Mutating an antibody Fv against the endoribonuclease YoeB

A glutamate flanked by two others in a loop of the bacterial endoribonuclease YoeB lay at the centre of the site, where both chains of a designed antibody Fv met it.

Target sequence: MGFRLVFSKQALKDARKLEQASLDRKAKKLLKILSENPFQNPPPYETLVGDLTGKYSRRINIHHRLVYKVLEEESTVIVFRMWTHYE

Starting Fv: VH: QVQLVQSGAEVKKPGSSVKVSCKASGYTFNAGAISWVRQAPGQGLEYLGYINPGFGNTNYNDKFKGRVTITADKSTSTAYMELSSLRSEDTAVYYCARTFVTPSGESKNVWGQGTMVTVSS VL: DVVMTQSPLSLPVTLGQPASISCRSSQSLQLLGNLNLNYWFQQRPGQSPRRLIYKASNRDSGVPDRFSGSGSGTDFTLKISRVEAEDVGVYYCMQLVEGPRTFGQGTKLEIK

All structures and binding outcomes here were predicted by computer, and none was measured. Antibody residues are marked heavy or light and numbered sequentially along each chain, and all other residues belong to YoeB. Each mutant was made from the parent, meaning the best design up to that point, and compared with it.

In the starting model, heavy CDR2 hydrogen-bonded to target E72, light R101 paired with E73, and light R51 paired with E74. Beside this acidic loop, leucines of light CDR1 covered a largely hydrophobic surface formed by target V6, S8, L71, I78 and F80.

Heavy N30W/F55N changed a CDR1 asparagine with no stable target contact and a CDR2 phenylalanine that rested on F3, N37, P38 and F39. The mutant scored level with the parent and was set aside. Heavy W30 found no steady partner, while heavy N55 hydrogen-bonded to E72 and heavy T99 to E74. These polar contacts may have offset the lost aromatic packing.

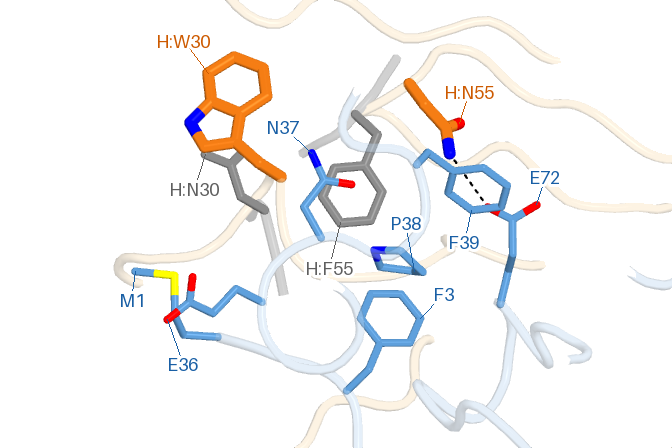
Heavy N30W/F55N is shown with target F3, N37, P38, F39 and E72, with old side chains in gray, new ones in orange and target residues in blue. Here and below, any dashes link polar atoms that lie close in one sampled model; the text goes by what most predictions agree on, which may be fewer bonds.

Light L35V shortened a CDR1 leucine that lay against target I78. It scored below the parent, and the complex could no longer be modelled reliably. Valine is also hydrophobic, but it branches closer to the backbone and may have lacked the reach to cover I78.

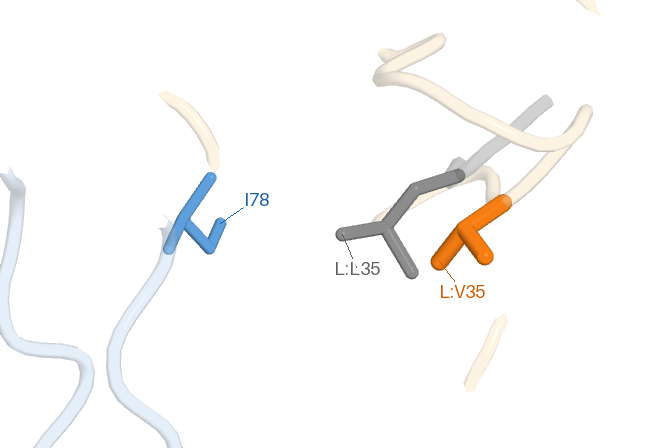
Light L35V is shown beside target I78.

Light L96R put a positive charge in place of the CDR3 leucine that sat against E73 and E74. Despite those acidic neighbours, the mutant scored below the parent. Its placement on the target was uncertain, so no new contacts could be assigned. Possibly the long, charged arginine did not fit a space suited to leucine.

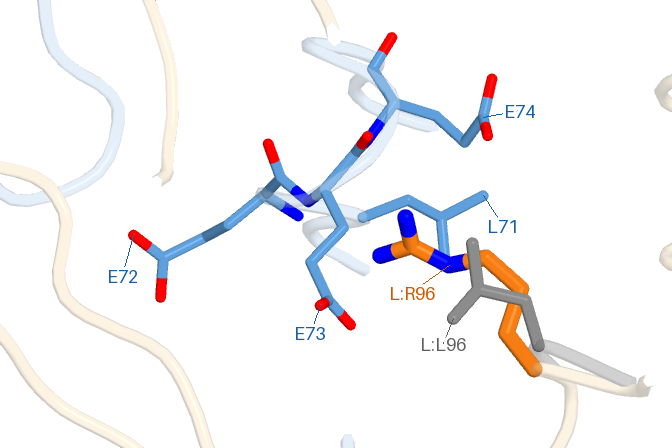
Light L96R is overlaid on the parent's pose, with target L71, E72, E73 and E74.

Light R101H replaced the CDR3 arginine that formed a salt bridge with E73. The two designs scored about the same, and arginine stayed. The histidine hydrogen-bonded to E73, suggesting that a polar partner could serve here without a full positive charge.

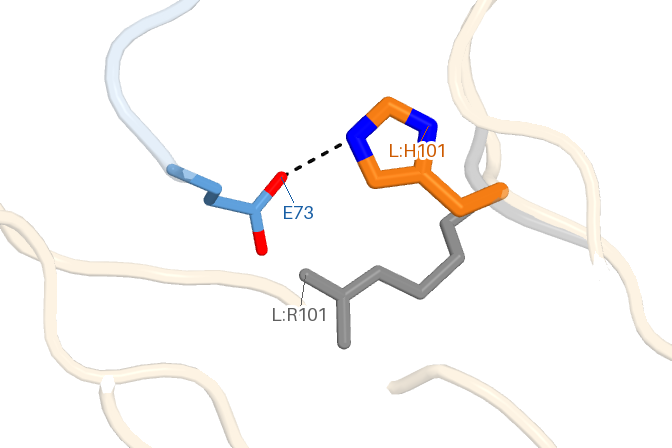
Light R101H is shown with target E73.

Heavy N57R lengthened a CDR2 side chain that hydrogen-bonded to E72. This mutant scored above the parent and took its place. The arginine formed a salt bridge with E72 and lay against both that glutamate and F39. The gain probably came from pairing a charged tip with a stem long enough to meet the aromatic ring.

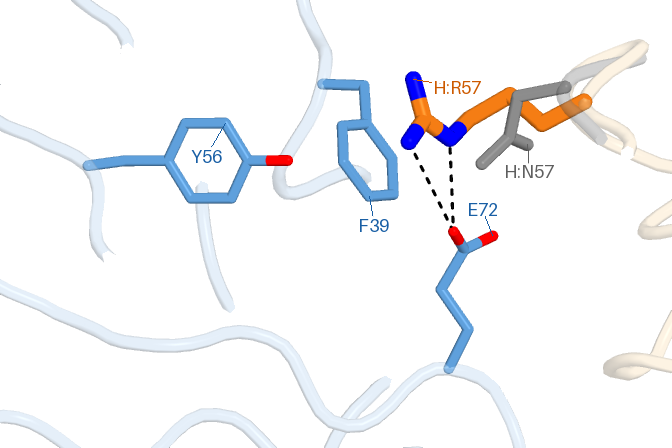
Heavy N57R is shown among target F39, Y56 and E72.

Heavy Y50N/V101H altered a CDR2 tyrosine that hydrogen-bonded to E72 and leaned on E72 and E73, along with a CDR3 valine that touched R4 in this parent. The pair scored on a par with the parent and was not kept. Heavy N50 contacted and hydrogen-bonded to E73. Heavy H101 lay against R4 and S75, bonding to T76 and the E74 backbone, and heavy N59 replaced heavy N52 as a partner of E72. The new hydrogen bonds may only have repaid what was lost with the tyrosine.

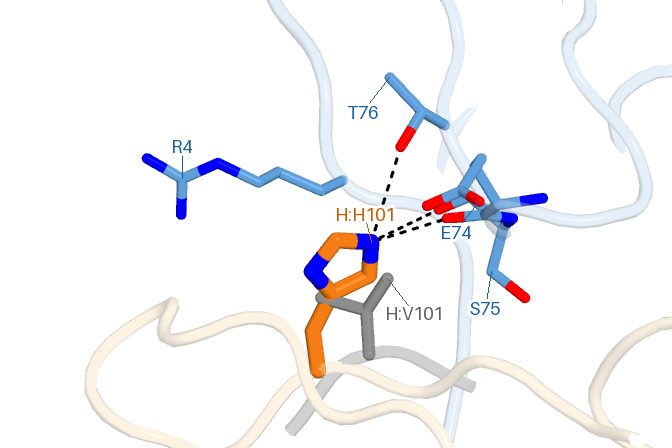
Heavy V101H is shown with target R4, E74, S75 and T76.

Heavy G32A added a methyl group to a CDR1 glycine that grazed S75. It scored much like the parent, which was retained. The alanine still only grazed S75. Small shifts elsewhere, including a backbone hydrogen bond from heavy T99 to S75 and the loss of heavy A33 packing against E73, brought no net benefit.

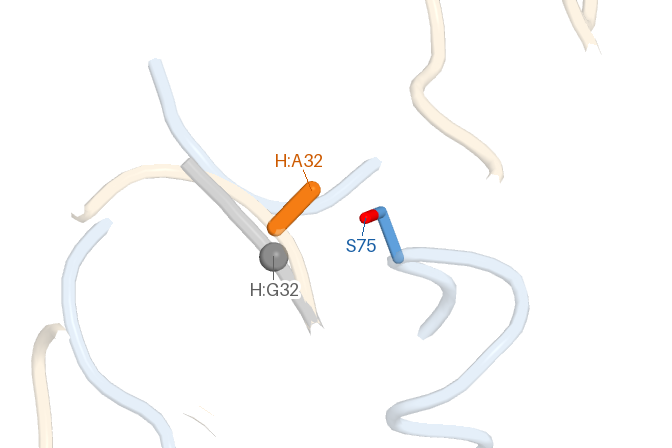
Heavy G32A is shown near target S75.

Heavy F55W/S107T enlarged the ring lying on F3, N37, P38 and F39 and changed a CDR3 serine that hydrogen-bonded to E74. The mutant scored about even with the parent and was dropped. Tryptophan covered the same residues as phenylalanine, threonine only brushed E74, and heavy Y47 lost a hydrogen bond to E73. The larger ring seemed to find little more to cover, though opposing effects could have cancelled.

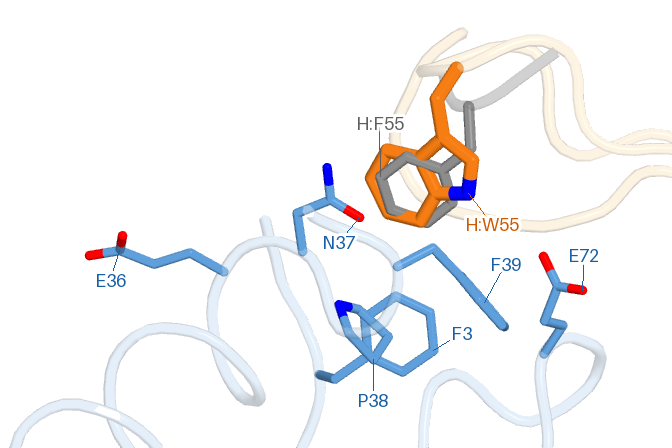
Heavy F55W is shown with target F3, N37, P38 and F39.

Heavy G105P was combined with light L32I. The CDR3 glycine had hydrogen-bonded through its backbone to R4, and the CDR1 leucine had covered S8, I78 and F80. The score was essentially unchanged, so neither mutation was carried forward. Proline made no lasting contact, whereas isoleucine also reached V6 and F7. Broader packing may have balanced the lost hydrogen bond.

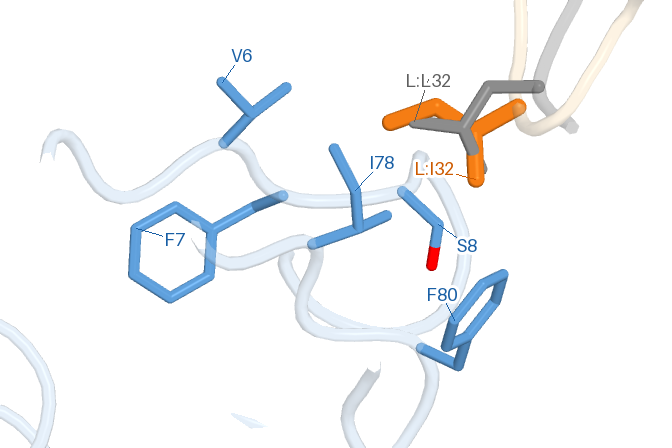
Light L32I is shown with target V6, F7, S8, I78 and F80.

Heavy F100Y added a hydroxyl to a CDR3 ring in marginal contact with M1 and S75. The mutant scored level with the parent and was set aside. The tyrosine had no stable contact, consistent with a position at the fringe of the interface.

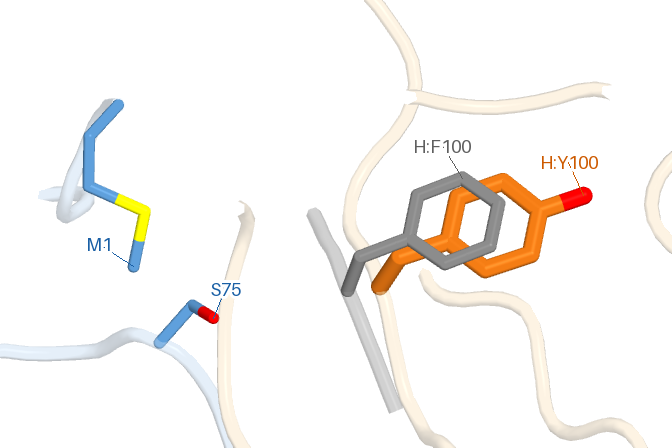
Heavy F100Y is shown near target M1 and S75.

Heavy V101T exchanged the valine against R4 for a polar residue of similar shape. It scored neither clearly above nor below the parent, and valine stayed. Threonine only skimmed R4 and E74, which suggested that the valine's packing contributed little.

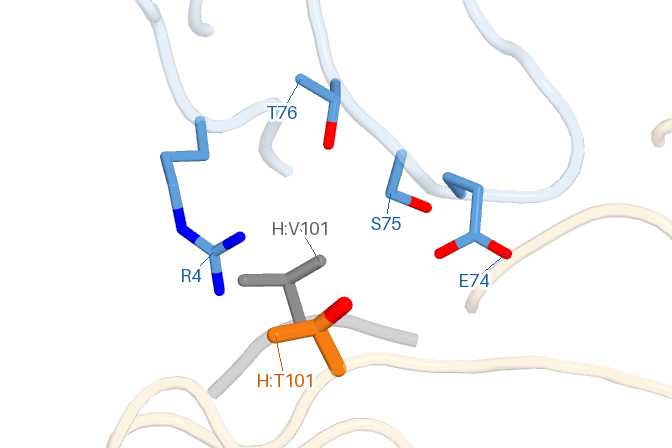
Heavy V101T is shown with target R4, E74, S75 and T76.

Heavy R57I put a branched hydrophobic residue in place of the arginine that paired with E72 and lay on F39. This mutant scored below the parent and gave no dependable model of the complex. Isoleucine could offer E72 neither arginine's salt bridge nor asparagine's hydrogen bond, a likely reason for the drop.

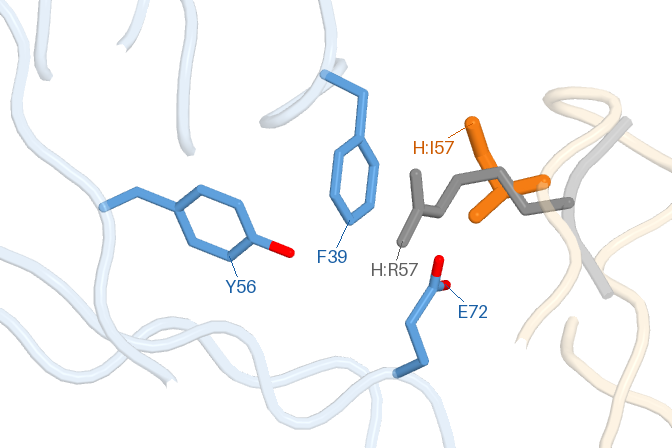
Heavy R57I is shown among target F39, Y56 and E72.

Light G99F placed an aromatic ring on a CDR3 glycine that had no consistent target contact. It scored above the parent and was carried forward alongside heavy R57. The phenylalanine made only glancing contact with E73. Light L96 gained packing against L71, while heavy A33, S35 and Y47 lost contacts with E73, and light K55 came near the like-charged R4. These contacts did not explain the gain, although replacing a flexible glycine might have steadied the loop.

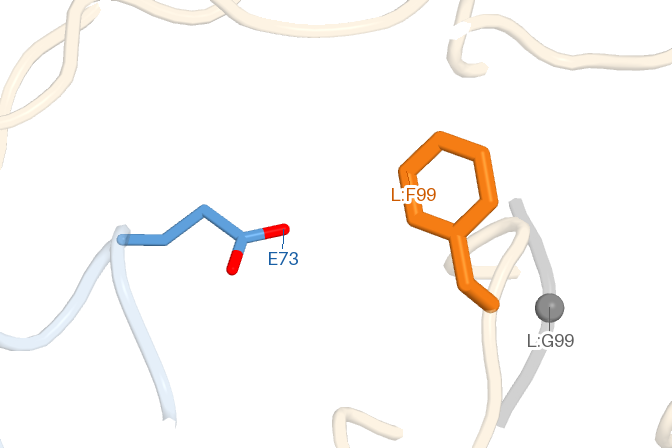
Light G99F is shown near target E73.

Heavy A33V and light G33E changed CDR1 in both chains. The alanine had only brushed E72 and E73, and the glycine had no steady partner. Scoring above the parent, the double mutant became the new one. Heavy V33 settled against E72 and E73, and light E33 formed a salt bridge with K9 on a target helix. Nearby, light L31 gained contact with L71, and E74 traded its salt bridge with light R51 for a hydrogen bond with light Y39. Closer packing, the new charge pair or both could have been responsible, since neither mutation was tested alone.

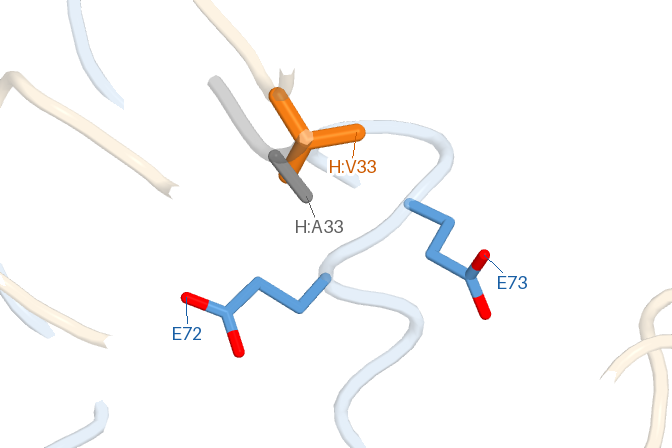
Heavy A33V is shown with target E72 and E73.

Light L32I, this time by itself, changed the leucine covering S8, I78 and F80. It scored about the same as the parent and was not adopted. Isoleucine covered the same residues, while light E33 added packing against K9 and light V97 lost a backbone hydrogen bond to K69. This patch appeared to accept either isomer.

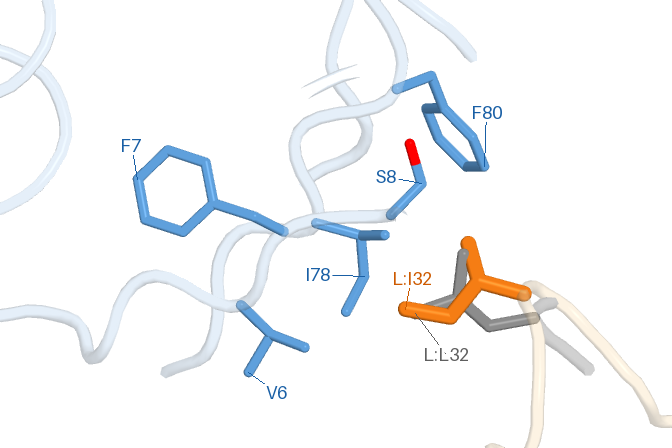
Light L32I is shown beside target V6, F7, S8, I78 and F80.

Light E33K/K55Y reversed the charge paired with K9 and replaced a CDR2 lysine that scarcely reached E74. The mutant scored level with the parent, which stood. Light K33 had no stable contact, but light Y55 hydrogen-bonded to R4 and E74. Either the tyrosine made up for the lost salt bridge, or that bridge had been worth little.

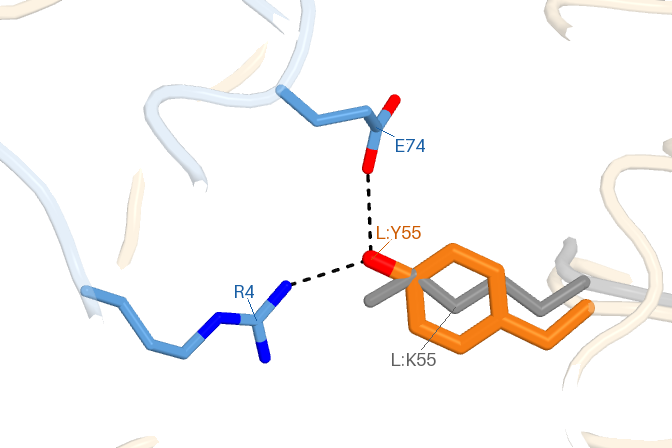
Light K55Y is shown with target R4 and E74.

The best design overall carried heavy A33V/N57R and light G33E/G99F. It scored far above the starting Fv in predicted binding, and its interface was modelled with confidence.

Final Fv: VH: QVQLVQSGAEVKKPGSSVKVSCKASGYTFNAGVISWVRQAPGQGLEYLGYINPGFGRTNYNDKFKGRVTITADKSTSTAYMELSSLRSEDTAVYYCARTFVTPSGESKNVWGQGTMVTVSS VL: DVVMTQSPLSLPVTLGQPASISCRSSQSLQLLENLNLNYWFQQRPGQSPRRLIYKASNRDSGVPDRFSGSGSGTDFTLKISRVEAEDVGVYYCMQLVEFPRTFGQGTKLEIK

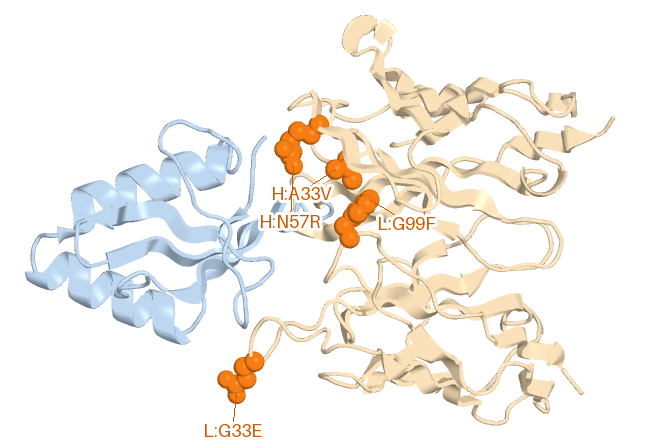
The whole final complex is shown with YoeB in pale blue, the Fv in pale orange and the side chains that differ from the start as orange spheres.

The predictions favored a binder that surrounded target E72, E73 and E74 with well-placed polar partners and close packing. At E72 this meant arginine at heavy 57, which also reached F39, supported by hydrogen bonds from heavy Y50 and heavy N52. E73 was met by heavy Y47 and by light 101, where arginine and histidine both served, and E74 by light Y39. Leucine at light 96 and valine at heavy 33 packed against the loop, although the valine was favored only as part of a pair with glutamate at light 33, opposite K9. Phenylalanine was preferred to glycine at light 99 for reasons that remained unclear.

Beside the loop, the favored design laid light L31, L32, L35 and L37 over target L71, I78 and F80, with isoleucine equally acceptable at light 32. Heavy F55 covered F3 and N37 but tolerated replacement in double mutants. The changes to avoid, by these predictions, were shortening light L35 to valine, replacing heavy R57 with a hydrophobic residue such as isoleucine, and putting arginine at light 96, where acidic neighbours were not enough to make a positive charge suitable.